# Residue-level mutations in an antibody Fv against a DUF1653 domain-containing protein

The target was a DUF1653 domain-containing protein from Fusobacteriaceae.

Target sequence: MKNLWRNKKNGKLYEVLSTAINATNKDDGVIMVLYTIDNRLFVREYNEFLVKFERSEFSSDIVEKLKSEI

Starting antibody Fv, heavy (H:) and light (L:) chains, each numbered sequentially: VH: EVQLVESGAEVKKPGASVKVSCKASGYTFTDYYIHWVRQAPGQRLEWMGWIVIIRGSTKYSQKFQDRVTITRDTSASTAYMELSSLRSEDTAIYYCARTSNPIWDVENLSGLVVIDYWGQGTLVTVSS VL: QSALTQPASVSGSPGQSITISCTGTSSDDEDQYPVSWFQQHPGKAPKLMLYDVSKRASGVSSRFSGSKSGNTASLTISGLQAEDEADYYCSSLARYNPTVFGGGTKLTVL

The predicted pose of the binder on its target:
Amino acid sequence: MKNLWRNKKNGKLYEVLSTAINATNKDDGVIMVLYTIDNRLFVREYNEFLVKFERSEFSSDIVEKLKSEI
Amino acid sequence: EVQLVESGAEVKKPGASVKVSCKASGYTFTDYYIHWVRQAPGQRLEWMGWIVIIRGSTKYSQKFQDRVTITRDTSASTAYMELSSLRSEDTAIYYCARTSNPIWDVENLSGLVVIDYWGQGTLVTVSS
Amino acid sequence: QSALTQPASVSGSPGQSITISCTGTSSDDEDQYPVSWFQQHPGKAPKLMLYDVSKRASGVSSRFSGSKSGNTASLTISGLQAEDEADYYCSSLARYNPTVFGGGTKLTVL
């Protein structure tokens, strides 16, 4: 099931796939969030991701809970 | 059980340096960040910096960046904070603290850098 | 580089609800960062109570709840008990990962 997050500005839903540790000299050790829409991959710094995105109410765990209650 | 055990209290003279250790146990040391936070008597909590254990890379508060060095030894599961050129204003309790979740936990993404588990604190007294 | 402003003290009677505010002096980006709350009893290390504005840390009573409106986060303690008497700190992330703490609020239970 998918870990869905909504971009607050454009309203589109993206799937969060993983985190990674930035290993470039600039910002070495910074947590990066890897996410996708329409088979395109994006990466964003962790703090910025949390500001610009919100967890979707339709994430897979929420959907499973709603199904069991209906 | 997650534990962070810090080294014992220190008494220093102005101009000296102090190095506080923070021994971690009960979890995979390299999966987390370690923060260093201090608190002078009767005063607020003050963030000093953090270290990303797997990379050894650090970030420091602008206030402390010229005097603080944070390091780790992964084979000993131990983080260190060294503060140089001590002044009486540096008299404080120094805490190490671990983040709530491992850096790879996408299911609780908002908890990855949140300070959760604290060491017992190390009193450093700077007096002439 | 943001400051977080908390009232110096608040008080309440057993069984009441009280609210502690945490206000950023903010630029736009910094106001949007998640807020955490810590409880500290005298002589003890701080204890995480809430993170991401309203999520309770493990083992924290549901009497503790959090919210945010604009650049002000709030910690609400319902059913006030004597052991809730402590110092309370808010914190938030900044753009390049330093943690910023508020000045702390002393809660007195009368």
């Amino acid at each position: 099931m998918k870990n869905l997050w909504r971009n607050k500005k454009n309203g589109k839903l993206y799937e969060v796939l993983s985190t990674a540790i930035n290993a470039t000299n600039k910002d070495d050790g910074v947590i990066m969030v890897l996410y996708t829409i329409d088979n395109r991959l994006f990466v964003r710094e962790y703090n910025e991701f949390l500001v610009k995105f919100e967890r979707s109410e339709f994430s897979s765990d929420i959907v499973e809970k709603l199904k069991s209650e209906i | 059980e997650v534990q962070l055990v810090e080294s014992g209290a220190e008494v220093k003279k102005p101009g000296a340096s102090v190095k506080v250790s923070c021994k971690a146990s009960g979890y995979t040391f390299t999966d987390y960040y370690i923060h260093w936070v201090r608190q002078a008597p009767g005063q607020r909590l003050e963030w000093m910096g953090w270290i990303v254990i797997i990379r050894g890379s650090t970030k420091y508060s602008q206030k402390f960046q010229d005097r603080v060095t944070i390091t780790r030894d992964t084979s000993a599961s131990t983080a260190y904070m060294e503060l140089s050129s001590l002044r009486s204003e540096d008299t404080a309790i120094y805490y190490c603290a671990r983040t709530s979740n491992p850096i790879w936990d996408v299911e609780n993404l908002s908890g990855l850098v949140v300070i959760d588990y604290w060491g017992q604190g190390t009193l450093v007294t700077v007096s002439s | 580089q943001s400051a977080l402003t908390q009232p110096a003290s608040v008080s309440g009677s057993p069984g009441q609800s009280i609210t502690i505010s945490c206000t950023g002096t903010s630029s736009d980006d910094e106001d949007q960062y998640p807020v955490s709350w810590f409880q500290q009893h005298p002589g003890k290390a701080p204890k995480l109570m809430l993170y991401d504005v309203s999520k309770r840390a493990s083992g924290v009573s549901s009497r503790f709840s959090g919210s945010k409106s604009g650049n002000t986060a709030s910690l609400t303690i319902s059913g006030l008990q004597a052991e809730d008497e402590a110092d309370y700190y808010c914190s938030s992330l900044a753009r390049y990962n330093p943690t910023v703490f508020g000045g702390g609020t002393k809660l007195t239970v009368l």

All structures and binding outcomes reported here were computed from predicted interfaces, and none has been measured.

## CDR-H3 and CDR-H2 against the strands

Round 1 tested L to F at position H:109, in CDR-H3, against the starting design as parent. Flag on this mutation: a large predicted loss of affinity, so the parent stood. In the parent, H:L109 sat in a greasy patch formed by target W5, V33, Y46 and F49, and its backbone hydrogen-bonded to Y46. H:F109 kept all of this and also touched target V16, T19 and L50, but H:I103 lost its backbone hydrogen bond to target T19. The larger aromatic ring probably crowded the patch and disturbed its neighbors, so extra contacts did not mean a better fit.

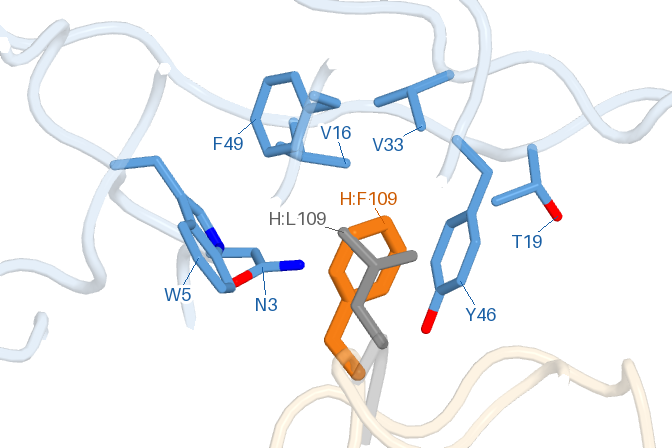
H:L109F with target residues W5, V33, Y46 and F49; the old side chain is gray, the new one orange and the target blue. Each close-up shows one of several predicted models, with close polar atoms joined by dashes; the text follows the consensus of the predictions, so the two can differ.

Round 2 tested I to L at position H:103, also in CDR-H3. Applied to this binder, the mutation was predicted to yield a binder equivalent to the parent, which was retained. H:I103 had rested against target I21 and I31 while its backbone hydrogen-bonded to T19, and H:L103 did the same. The two side chains are equally greasy and equal in size, which likely explains the match.

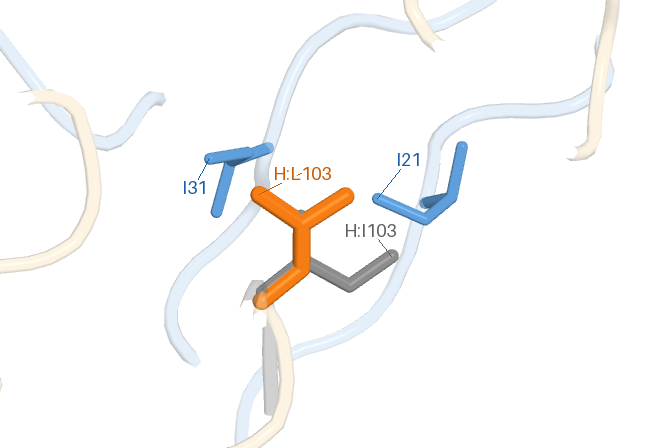
H:I103L with target residues I21 and I31.

Round 3 tested R to S at position H:55, in CDR-H2. Per the model, the mutation probably impaired recognition of the target, and the parent was kept. H:R55 had formed a salt bridge with target D28 and lain against I21 and G29. H:S55 instead made a side-chain hydrogen bond to the backbone of G29, and reached neither D28 nor I21. Losing a positive charge opposite an acidic residue is the likely reason.

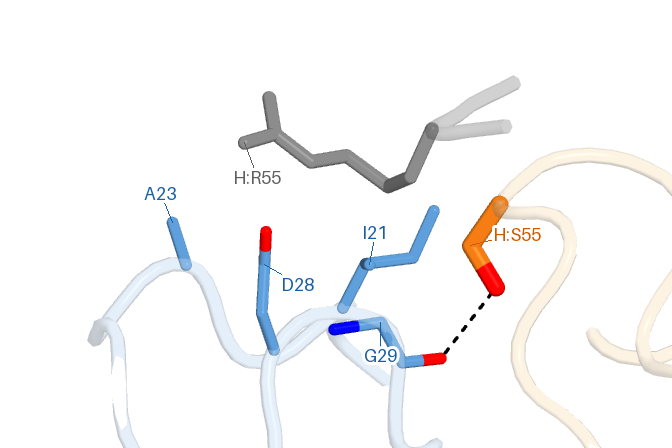
H:R55S with target residues I21, A23, D28 and G29.

## Light-chain CDR-L1 and CDR-L3

Round 4 tested Q to D at position L:32, in CDR-L1. The binder was altered by this mutation, and its predicted grip on the target was kept about as it was; the parent carried on. L:Q32 had made only slight contact with target V51. L:D32 formed a salt bridge with target K8, a sensible pairing of opposite charges, but one that brought no predicted gain. Such a bridge may add little if it is exposed to water.

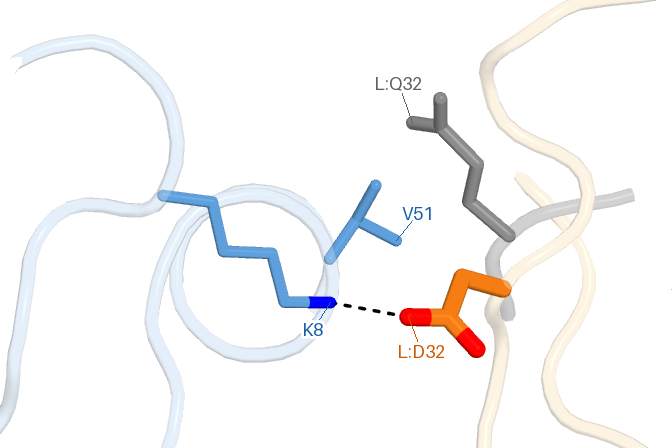
L:Q32D with target residues K8 and V51.

Round 5 tested N to S at position L:97, in CDR-L3. The mutation was flagged as probably indistinguishable from the parent in predicted binding, and it was not carried forward. L:N97 had no lasting contact with the target, and L:S97 only grazed N47. Two neighboring contacts disappeared, H:L112 with target I31 and L:L93 with target N47, without a predicted cost. Swapping one small polar side chain for another probably mattered little here.

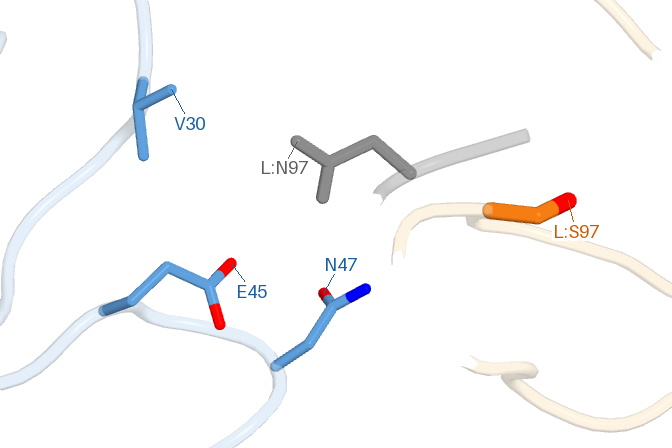
L:N97S with target residues V30, E45 and N47.

## CDR-H3 and CDR-L3 around target Y46 and N47

Round 6 tested L to V at position H:109, the site of the first round. Incorporating it was predicted to reduce affinity, so the parent was unchanged. H:V109 still touched target W5 and Y46 and kept the backbone hydrogen bond to Y46, but it no longer reached V33 or F49. The shorter side chain probably left part of the greasy patch unfilled.

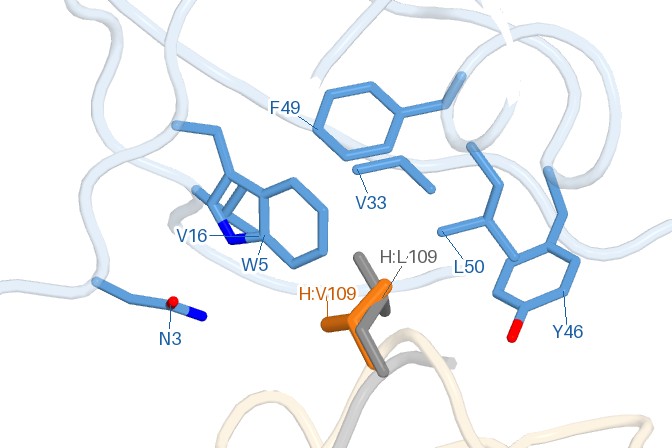
H:L109V with target residues W5, V33, Y46 and F49.

Round 7 tested L to F at position L:93, in CDR-L3. Flag on this mutation: a possible no-op for predicted affinity, and the parent remained. L:L93 had lain against target N47; L:F93 kept that contact and added L50, which H:L109 now touched as well. The aromatic ring was evidently accommodated, but the added greasy contact did not translate into a predicted advantage.

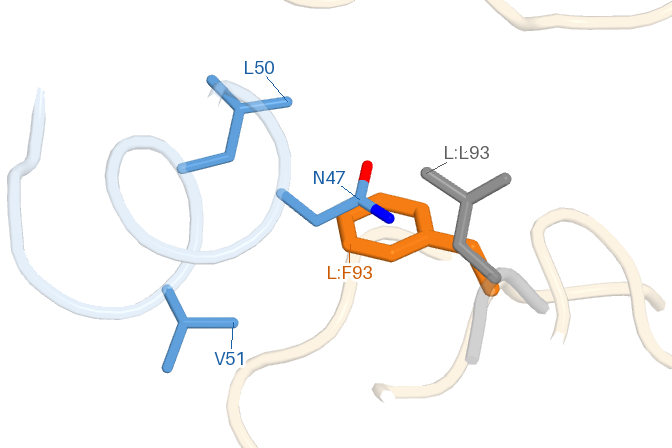
L:L93F with target residues N47, L50 and V51.

Round 8 tested L to S at position H:112, in CDR-H3. Applied to this binder, the mutation was predicted to yield a looser binder than the parent, which was kept. H:L112 had covered target I31 and Y46 and made a backbone hydrogen bond to Y46. H:S112 retained only the contact with Y46. A small polar side chain could not replace the lost greasy surface, and the missing backbone bond may have added to the cost.

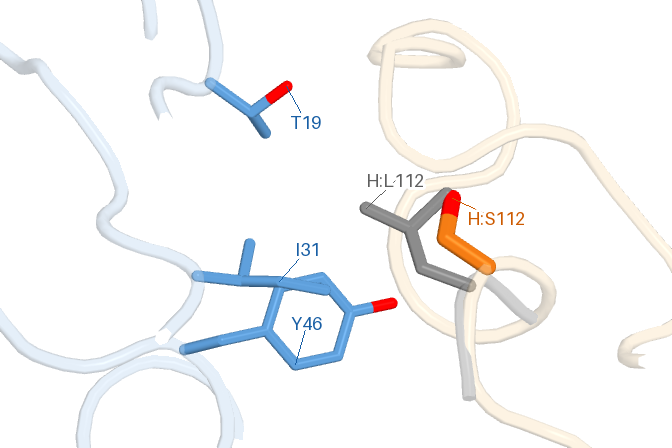
H:L112S with target residues T19, I31 and Y46.

## CDR-H1 and the center of CDR-H3

Round 9 tested Y to K at position H:33, in CDR-H1. Per the model, the mutation probably left recognition of the target intact, and the parent was retained. The side chain of H:Y33 had hydrogen-bonded to the backbone of target G29 and rested on I31. H:K33 lost the bond and kept only a faint touch on I31. Around it, H:W50 came to lie against G29 and H:S57 exchanged a bond to the backbone of D28 for one to its side chain. These shifts may have offset the loss, though the contacts do not settle the point.

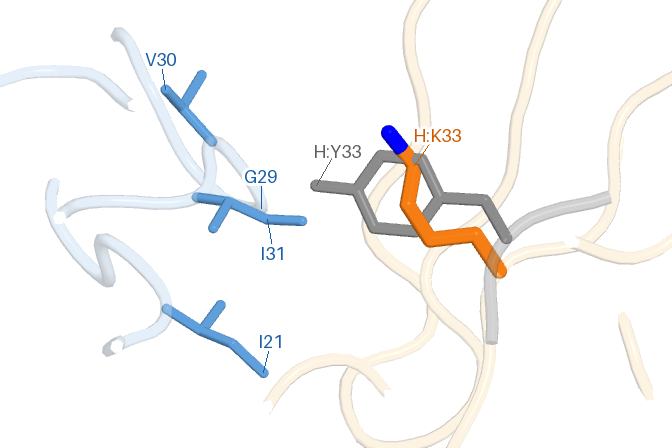
H:Y33K with target residues I21, G29, V30 and I31.

Round 10 tested L to F at position H:112. The binder was altered by this mutation, and its predicted grip on the target was loosened relative to the parent, which stayed in place. H:F112 still covered target I31 and Y46, as the leucine had, but the backbone hydrogen bond to Y46 was gone, just as it was with serine. The larger ring probably disturbed the loop's fit even though its greasy contacts survived.

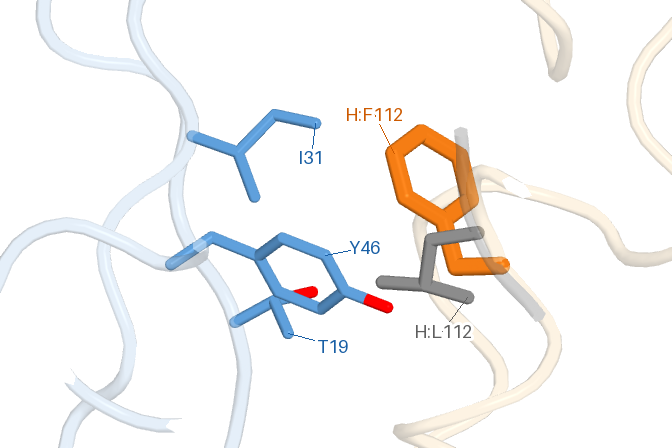
H:L112F with target residues T19, I31 and Y46.

## CDR-L1 and CDR-H2 revisited

Round 11 tested Q to W at position L:32. The mutation was flagged as probably looser than the parent in predicted binding, and the parent was kept. L:W32 had no lasting contact with the target, not even the slight one glutamine made with V51. Contacts also vanished on the heavy chain, including the hydrogen bond from H:Y33 to the backbone of target G29. The likeliest reading is that so bulky a side chain fitted poorly, whereas the smaller aspartate had been tolerated.

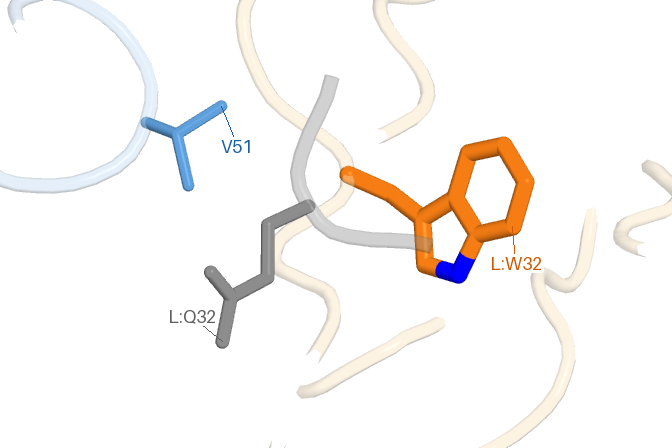
L:Q32W with target residue V51.

Round 12 tested R to Y at position H:55. Incorporating it was predicted to reduce affinity, and the parent stood. H:Y55 touched target I21, D28 and G29 and hydrogen-bonded to D28, so it preserved much of the arginine's contact. What it lacked was the positive charge. As with serine, the lost salt bridge to D28 is the probable reason.

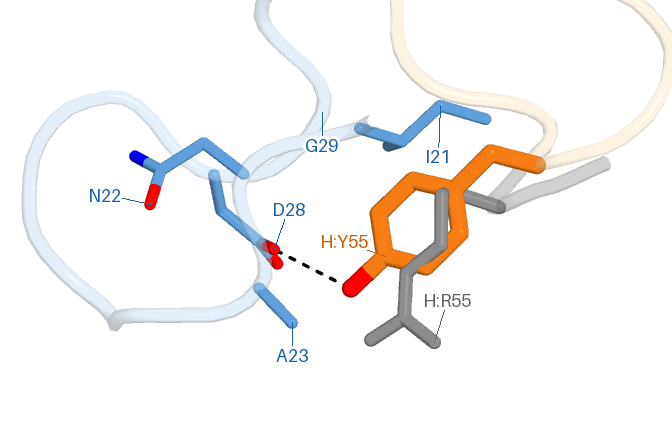
H:R55Y with target residues I21, A23, D28 and G29.

## CDR-H3 and the edge of CDR-L3

Round 13 tested L to W at position H:109. Flag on this mutation: a large predicted loss of affinity, leaving the parent as it was. The model could not place H:W109 reliably, so its contacts cannot be compared with those of leucine at target W5, V33, Y46 and F49. Tryptophan is larger still than the phenylalanine that had fared badly here, and excess size is again the likely problem.

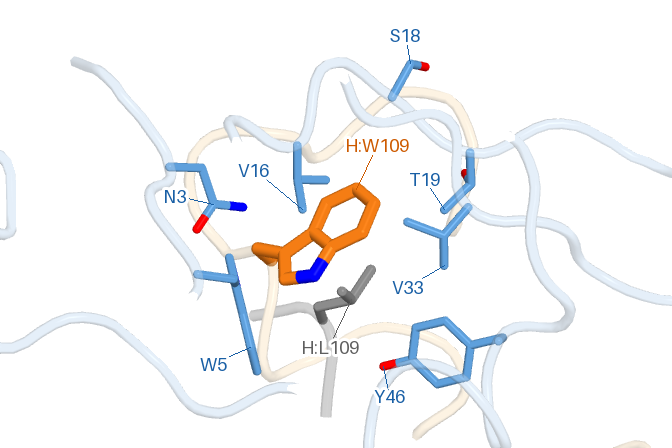
H:L109W with target residues W5, V16, V33 and Y46.

Round 14 tested V to M at position H:113, in CDR-H3. Applied to this binder, the mutation was predicted to yield a tighter binder than the parent, and it was carried forward as the new parent. H:V113 had touched only target Y46; H:M113 kept that contact and added I31. H:W50 also came to rest on target G29 and V30. The longer, flexible and greasy methionine probably covered more of the target's nonpolar surface.

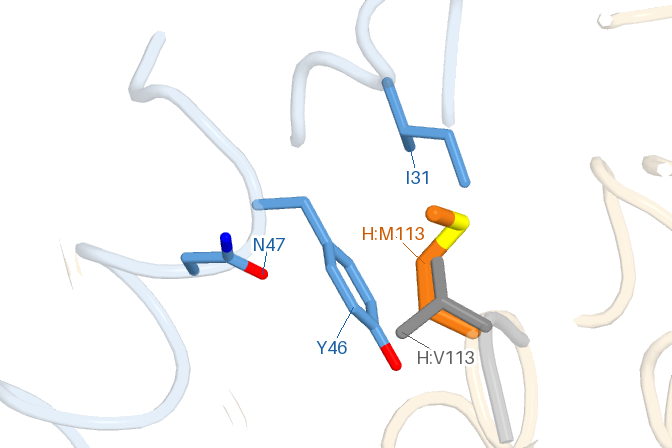
H:V113M with target residues I31, Y46 and N47.

Round 15 tested P to T at position L:98, in CDR-L3, with H:M113 in place. Per the model, the mutation probably enhanced recognition of the target, and it too was carried forward, giving a parent with both H:M113 and L:T98. L:P98 had only grazed target N47, and L:T98 made no lasting contact at all. The one gain was next door, where L:N97 now touched target V30. That is thin evidence, and the contacts do not really explain the improvement.

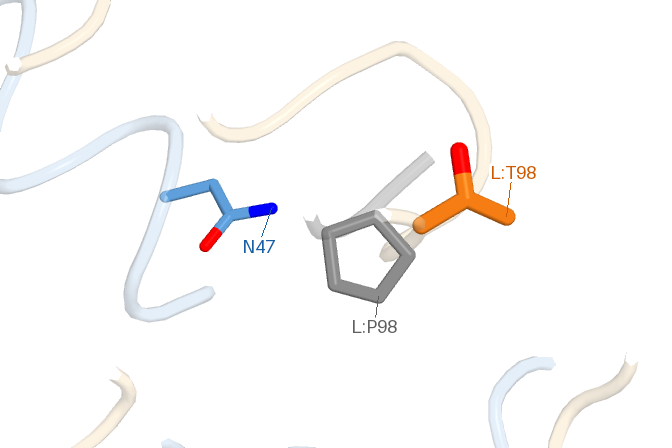
L:P98T with target residue N47.

## CDR-H2 and CDR-H3 in the updated parent

Round 16 tested R to G at position H:55. The binder was altered by this mutation, and its predicted grip on the target was loosened, so the parent was kept. In this parent, H:R55 held a salt bridge with target D28 and a side-chain hydrogen bond to the backbone of A23. H:G55, having no side chain, made no lasting contact. Loss of the charge again fits the result, as it did for serine and tyrosine.

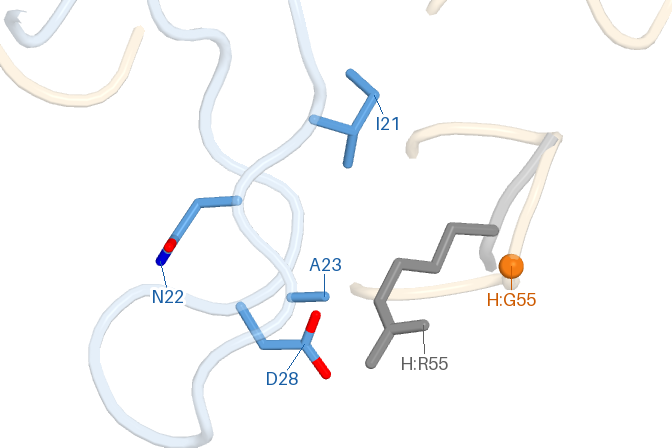
H:R55G with target residues I21, A23 and D28.

Round 17 tested V to E at position H:106, in CDR-H3. The mutation was flagged as probably far looser than the parent in predicted binding, and was not adopted. H:V106 had rested on target V16 and S18 while its backbone hydrogen-bonded to N3. H:E106 kept only a contact with N3. A new salt bridge between H:K59 and target D27 did not compensate. Placing a negative charge where a greasy side chain had met V16 was probably costly.

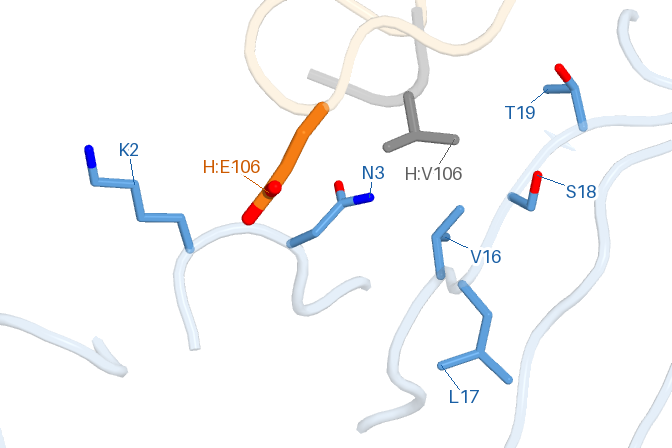
H:V106E with target residues N3, V16, S18 and T19.

The best design overall was therefore the parent from round 15, which carried H:V113M and L:P98T. It was predicted to bind far better than the starting design.

Final design: VH: EVQLVESGAEVKKPGASVKVSCKASGYTFTDYYIHWVRQAPGQRLEWMGWIVIIRGSTKYSQKFQDRVTITRDTSASTAYMELSSLRSEDTAIYYCARTSNPIWDVENLSGLMVIDYWGQGTLVTVSS VL: QSALTQPASVSGSPGQSITISCTGTSSDDEDQYPVSWFQQHPGKAPKLMLYDVSKRASGVSSRFSGSKSGNTASLTISGLQAEDEADYYCSSLARYNTTVFGGGTKLTVL

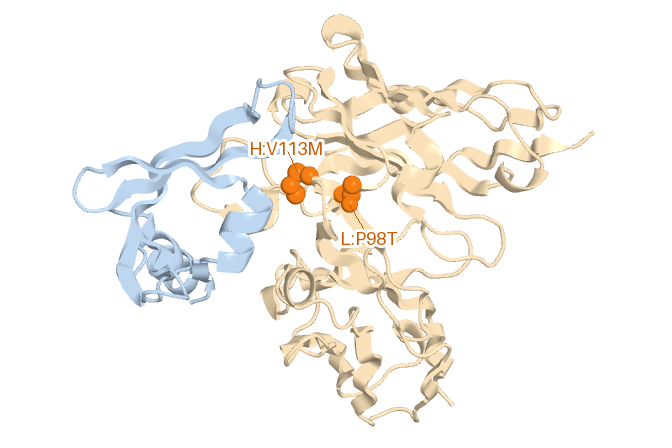
The whole final complex, with the target pale blue, the binder pale orange and the side chains that differ from the start shown as orange spheres.

## What this target wants from a binder

The predictions favor a greasy CDR-H3 that matches its surroundings in size. At H:109, leucine suited the patch of target W5, V33, Y46 and F49 better than shorter valine or bulkier phenylalanine and tryptophan. At H:112, leucine was preferred to serine and phenylalanine, both of which lost the backbone bond to Y46. H:106 favored valine over charged glutamate, H:103 accepted isoleucine or leucine, and H:113 gained from methionine's reach to I31.

In CDR-H2, the predictions favor a positive charge at H:55 facing target D28; serine, tyrosine and glycine all fell short, even when tyrosine kept a hydrogen bond there. H:33 seemed more forgiving, since lysine matched tyrosine.

The light chain appeared more tolerant. L:32 accepted glutamine or aspartate but not bulky tryptophan, while L:93 and L:97 allowed the single changes tried. Threonine at L:98 was favored for reasons the contacts leave open. Overall, the predictions advise against oversized rings at H:109 and H:112, against a negative charge at H:106, and against giving up the charge at H:55.